Scientist: The target is the bacterial sulfur carrier protein ThiS: MEVTVKLFASLGKYLPPGAKRNETVMEIADDVSVDQLITQLNLPRELTHLVLINGIYIEPEKREKTTFSPGDEFAVFPPIAGG

The starting nanobody, numbered sequentially along its chain, is: QVQLQESGGGLVQAGGSLTLSCAVSGLTNGLLLMGWFRQAPGKEREFVAAINRFGRDTYYTDSVKGRFTISRDNAKNTVFLQMNSLKPEDTAVYYCAALPWRDFDNPFSPESYKYWGQGTQVTVSS

Modelled complex:
Amino acid sequence: MEVTVKLFASLGKYLPPGAKRNETVMEIADDVSVDQLITQLNLPRELTHLVLINGIYIEPEKREKTTFSPGDEFAVFPPIAGG
Amino acid sequence: QVQLQESGGGLVQAGGSLTLSCAVSGLTNGLLLMGWFRQAPGKEREFVAAINRFGRDTYYTDSVKGRFTISRDNAKNTVFLQMNSLKPEDTAVYYCAALPWRDFDNPFSPESYKYWGQGTQVTVSS
């Protein structure tokens, strides 16, 4: 299935080559969980501060069992330093 | 699609306190951050504080740390700025702002925020 992956701020460096505007469309297997996708992207767990599917926050304890639907938008935000 | 309305501004003596409120209405599910900016006469609009929609993450500019507290009431879609130990240099028009998650960029820059209130005046006398 296809999922749009958006990795914000410094996380954009974890997207595959050719990604634009911190996003890319990825093909994933039908049973891949949020936690498994974080692993496949090599995202450091300490940087997965906010994780959204279609703008809906996915709590850390639910990420192992949450899977995707075709066309989902997966977004990850790092911790934000104070200004 | 999102409307913001500030209230709670006014005149207060130095050392005093005020609470600003920002009522948020419309399609709020797309928002990531709610924040407060301020603009003194002749100056650029500057970041004061922000809070994320999903947790307790709060951010403050250095000059207000320890004096201002941003909070939200999830049931009422309302964001608050508690301002304590006010100083004359806090005098400004205070604006509520909202940042959609799809447009996330530098959260400390006013250019990153899509929705704005009309502002409320805070005046701190010496």

Colleague: All the structures and binding effects we discuss are computed predictions, not measurements.

Scientist: What happens with F54H and P107R together in the binder?

Colleague: The predicted effect is strongly negative. Originally, F54 in CDR2 rests against target L52 and Y57, and P107 in CDR3 against target I80. The variant cannot be placed reliably. Both mutations bring polarity to hydrophobic contacts, but this pair cannot separate their effects.

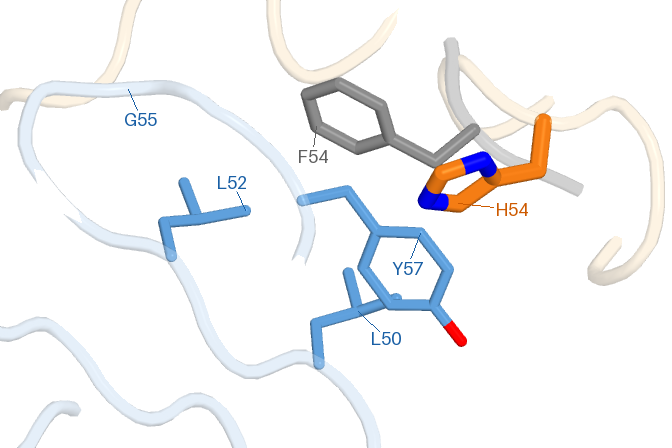
F54H, with the variant laid onto the earlier pose, shows the old side chain in gray, the new in orange and target L50, L52, G55 and Y57 in blue. Throughout, dashed lines are the polar contacts of just the one model drawn; some don't hold up in repeat predictions, and the text doesn't count them.

Scientist: What about R102I in CDR3?

Colleague: Computed binding goes down sharply. R102 forms a salt bridge with target E73, despite the like charge of target K6 nearby. Isoleucine cannot make that bridge, which may explain why no dependable pose emerges.

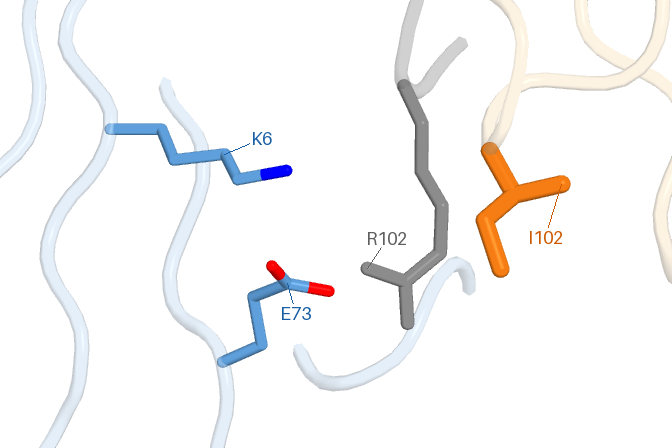
R102I is shown with target K6 and E73.

Scientist: And F54H alone?

Colleague: It is predicted to weaken binding, and the pose is uncertain. The smaller, more polar ring probably replaces phenylalanine poorly against target L52 and Y57. The loss is milder than with the pair, suggesting that P107R adds its own cost.

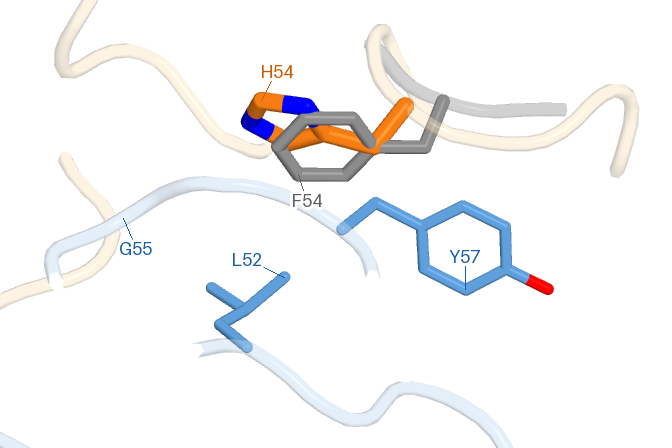
F54H appears beside target L52, G55 and Y57.

Scientist: How does N29P in CDR1 fare?

Colleague: Its predicted effect is negative, with no reliable placement. N29 only grazes target G55, so the contacts explain little. Proline might restrict the loop's shape unfavorably.

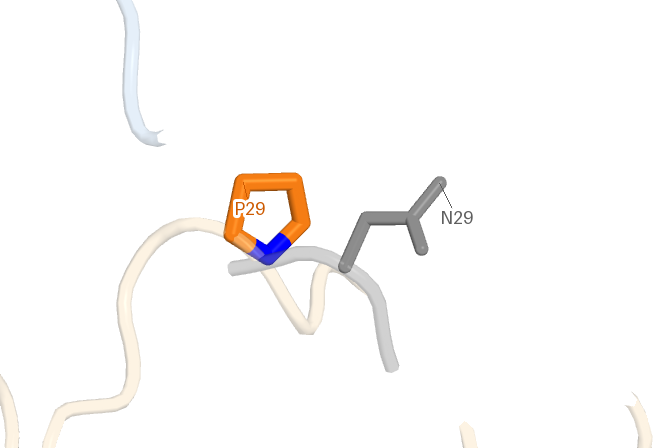
N29P is shown with no target residue close enough to draw.

Scientist: Suppose CDR3 takes F108G and P110A.

Colleague: Computed binding goes far down, leaving no trustworthy pose. F108 lies along target I80, A81, G82 and G83, whereas P110 has no lasting contact. Losing the ring is a plausible cause, though this variant does not isolate it.

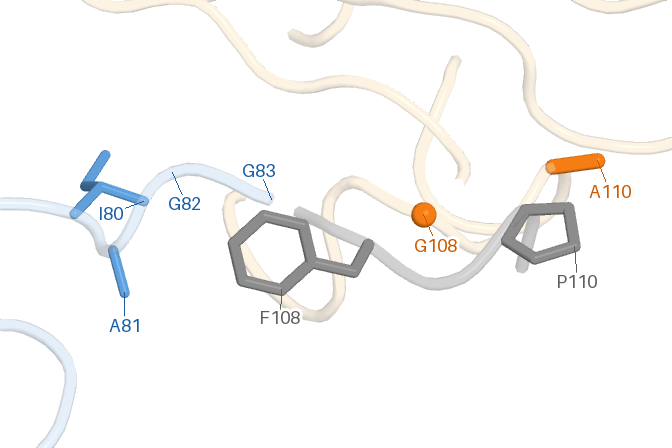
F108G and P110A are shown with target I80, A81, G82 and G83.

Scientist: What does G55L in the binder's CDR2 do?

Colleague: It is predicted to strengthen binding greatly. Glycine makes no steady contact, while leucine reaches target H49, L50 and Y57. Its branched hydrocarbon side chain probably buries a largely nonpolar patch that was going unused. This variant becomes the working design.

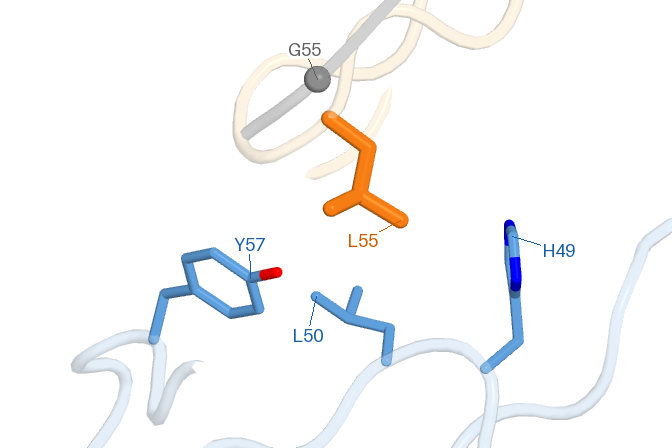
Binder G55L is shown with target H49, L50 and Y57.

Scientist: And adding N106D to that?

Colleague: Computed binding is essentially unchanged. Neither asparagine nor aspartate at this CDR3 position steadily touches the target, so the added charge seems to matter little. The mutation is not kept.

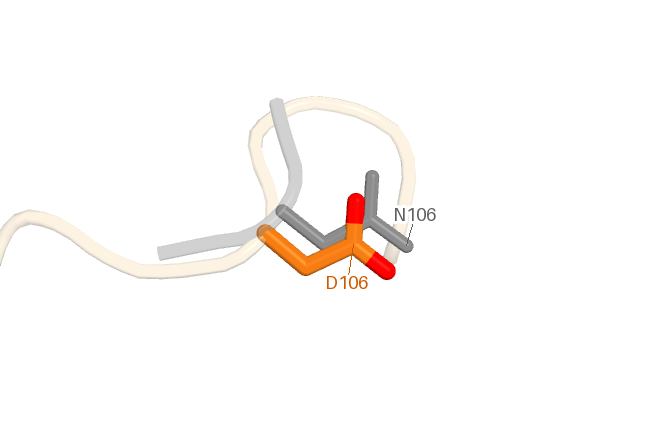
N106D appears with no target residue in drawing range.

Scientist: What about L32F with L55N?

Colleague: Together they have a large negative predicted effect. In CDR1, L32 touches target F77, and phenylalanine adds target L50 and I80. N55 still meets target L50 and Y57, and hydrogen-bonds to H49. New contacts need not help: the ring might crowd the interface, or burying the polar amide might cost more than its hydrogen bond repays.

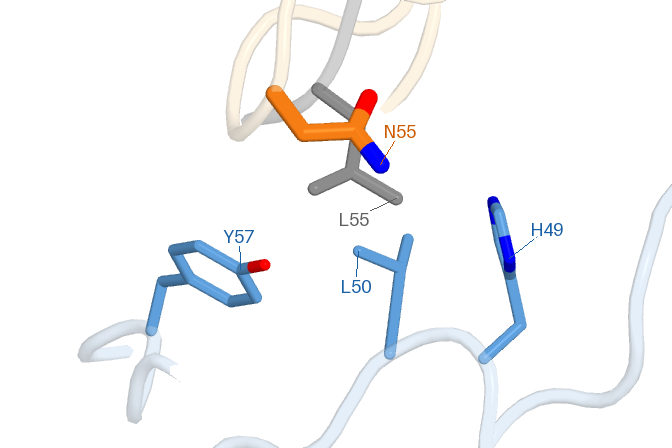
L55N is shown beside target H49, L50 and Y57.

Scientist: How does F54H behave with L55 present?

Colleague: Computed binding goes down. In the working design, F54 contacts target L50, L52 and Y57, but histidine keeps only Y57. Binder Y59 gains a contact with target G83, apparently too little to offset the lost hydrophobic packing.

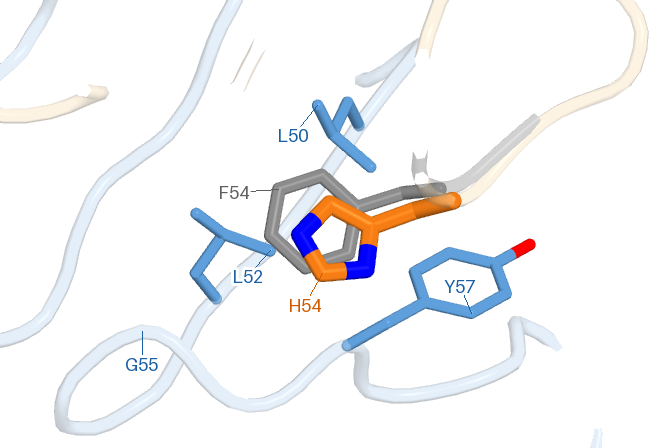
F54H is shown among target L50, L52, G55 and Y57.

Scientist: And P110A by itself?

Colleague: The predicted effect is neutral, so proline stays. Neither residue holds a target contact. Nearby, binder F108 trades target G83 for A81, while binder Y59 picks up G83. This points to F108G as the likelier cause of the earlier pair's loss, although that variant lacks L55.

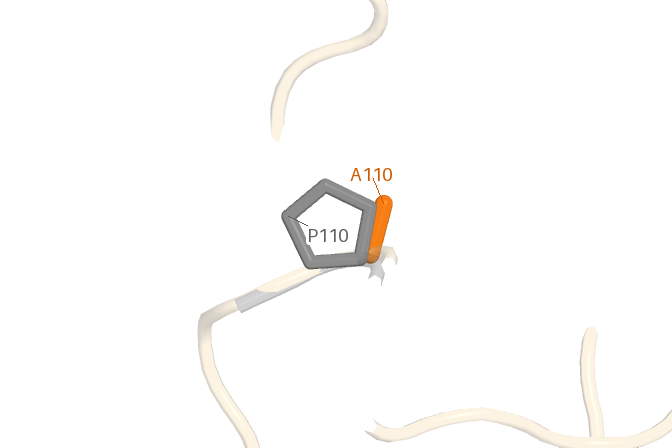
P110A is shown with no target residue near enough to draw.

Scientist: What comes of M34L in CDR1 plus K114A in CDR3?

Colleague: Computed binding stays about level. Neither position engages the target consistently before or after mutation, and neither change is carried forward.

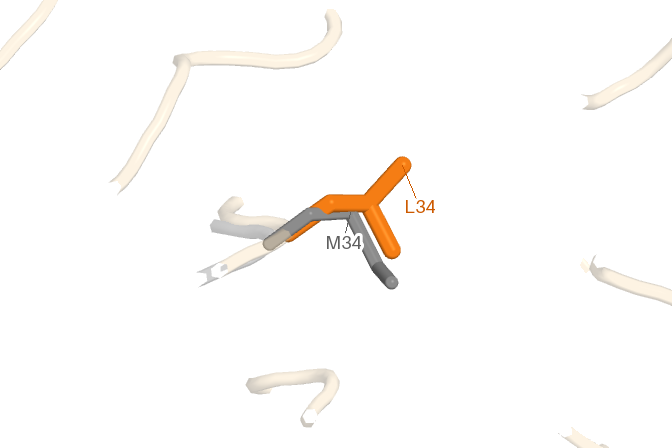
M34L appears without any nearby target residue.

Scientist: What about D57Y in the binder's CDR2?

Colleague: It is predicted to weaken binding severely. D57 hydrogen-bonds to target H49, and the tyrosine variant has no convincing pose. A short carboxylate probably suits that histidine in a way a bulky, neutral ring cannot match.

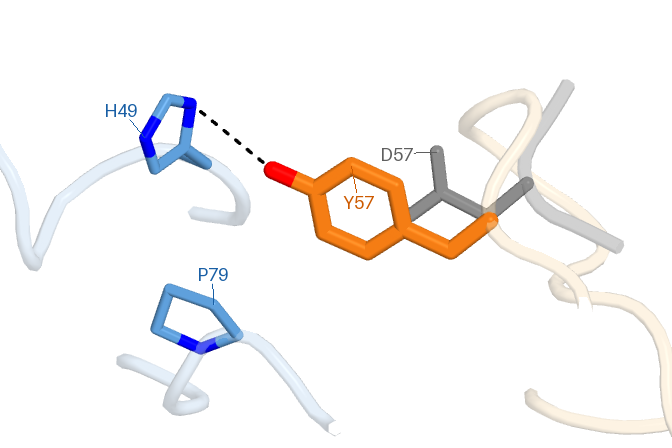
Binder D57Y is shown with target H49 and P79.

Scientist: And M34L combined with F54H?

Colleague: The predicted effect is negative. L34 makes no steady contact, and H54 retains target L50 and Y57 but loses L52, while binder Y59 gains target G83. The result resembles F54H alone, suggesting that histidine is again responsible.

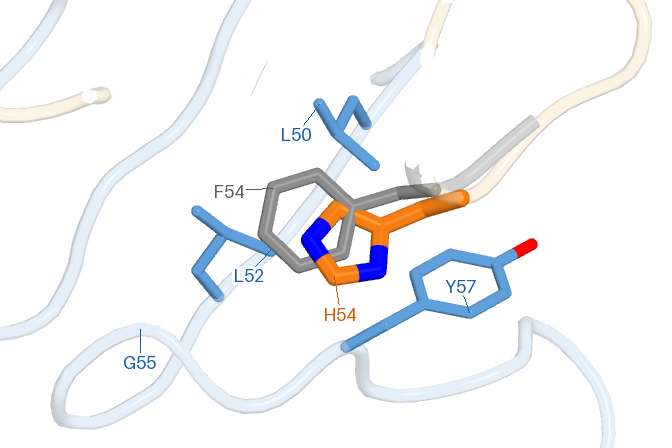
F54H appears with target L50, L52, G55 and Y57.

Scientist: What does M34L do alone?

Colleague: It leaves computed binding about where it was, with no lasting target contact from either side chain. That supports attributing the previous loss to F54H. The working design keeps methionine.

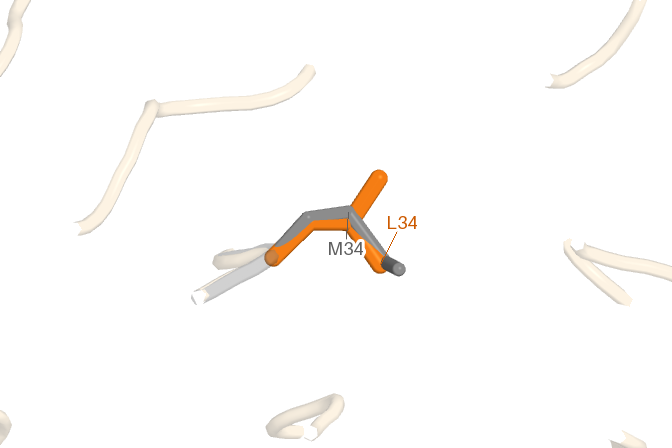
M34L is shown with no target residue within drawing distance.

Scientist: How about F54Y with F108Y?

Colleague: Computed binding goes up. Y54 keeps target L50 and L52, gives up Y57, and both touches target G55 and hydrogen-bonds to its backbone. Y108 keeps target I80 and exchanges contacts with G82 and G83 for a hydrogen bond to the A81 backbone. Binder Y59 also gains target G83. Tyrosine seems to preserve aromatic packing while adding a useful hydroxyl, though neither mutation can be credited separately. Both enter the working design.

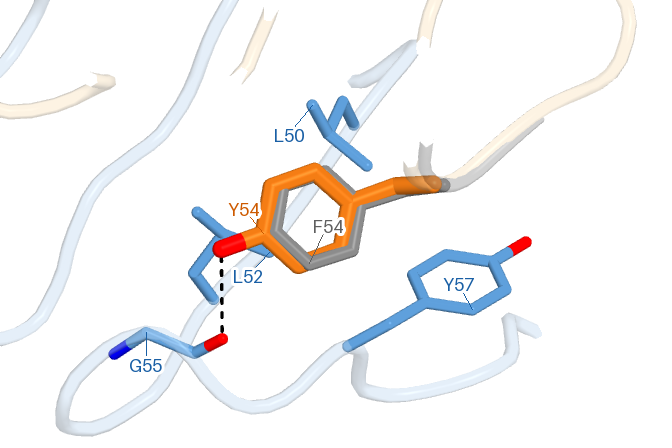
F54Y is shown with target L50, L52, G55 and Y57.

Scientist: From there, what do L55G and N106D do?

Colleague: They are predicted to weaken binding greatly. Glycine loses leucine's contacts with target H49, L50 and Y57, and binder Y54 shifts from target G55 to Y57. Position 106 still has no steady contact, and N106D alone is neutral in the earlier working design, so removing leucine is the likely cause.

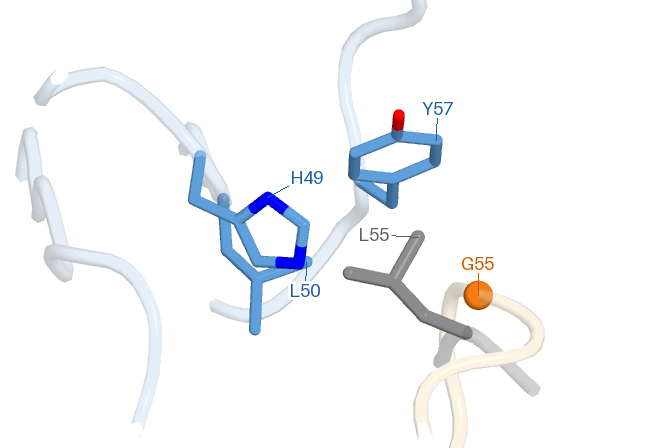
L55G appears beside target H49, L50 and Y57.

Scientist: And L55V with Y59F, both in CDR2?

Colleague: Their predicted effect is negative. The shorter valine keeps target H49 and Y57 but misses L50, while F59 loses tyrosine's contacts with target I80 and G83. Binder P107 and Y108 also lose their packing against I80, and binder Y54 gains target Y57. Reduced reach or the missing hydroxyl could each contribute.

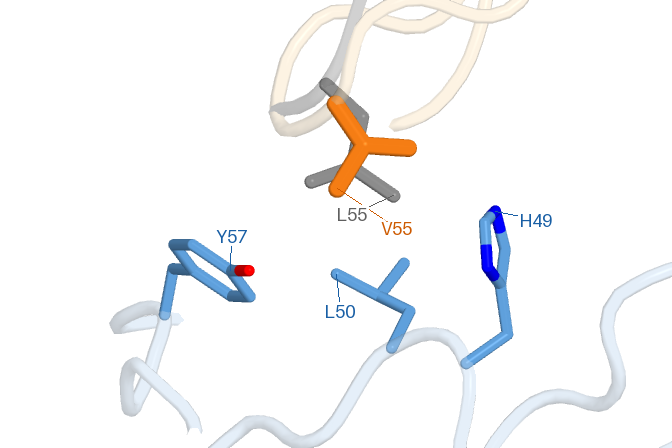
L55V is shown with target H49, L50 and Y57.

Scientist: Which design comes out best overall?

Colleague: The one carrying F54Y, G55L and F108Y. It is predicted to bind far more strongly than the starting nanobody, and its interface is modelled with confidence. Its sequence is: QVQLQESGGGLVQAGGSLTLSCAVSGLTNGLLLMGWFRQAPGKEREFVAAINRYLRDTYYTDSVKGRFTISRDNAKNTVFLQMNSLKPEDTAVYYCAALPWRDFDNPYSPESYKYWGQGTQVTVSS

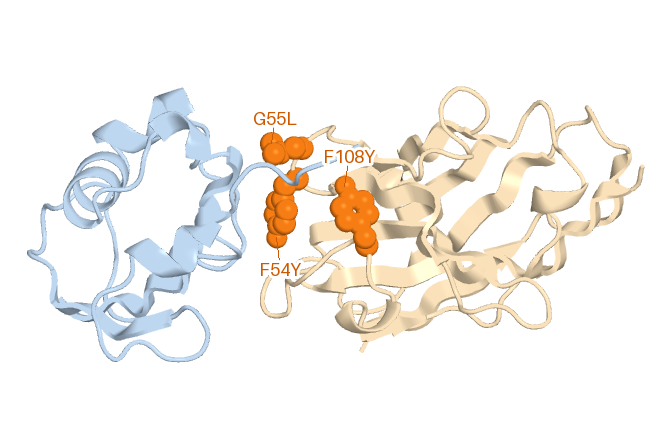
The whole final complex shows the target in pale blue, the binder in pale orange and the side chains that differ from the start as orange spheres.

Scientist: So what does this target want from a binder?

Colleague: The predictions favor hydrophobic packing supported by well-placed polar contacts. In CDR2, that means leucine at 55 against target H49, L50 and Y57, and a large aromatic ring at 54 against target L50 and L52. Tyrosines at binder 54 and 108 are favored as a pair, each reaching the target backbone.

Binder L32, W101 and F104 cover the surface around target F77, although W101 and F104 are never varied, while binder Y59, P107 and Y108 gather around target I80. The predictions also favor keeping binder D57 for target H49 and binder R102 for target E73.

They disfavor histidine at binder 54, glycine at 55 and proline at 29. With less certainty, because these come only in pairs, they also argue against L32F, L55N, L55V, Y59F, P107R and F108G.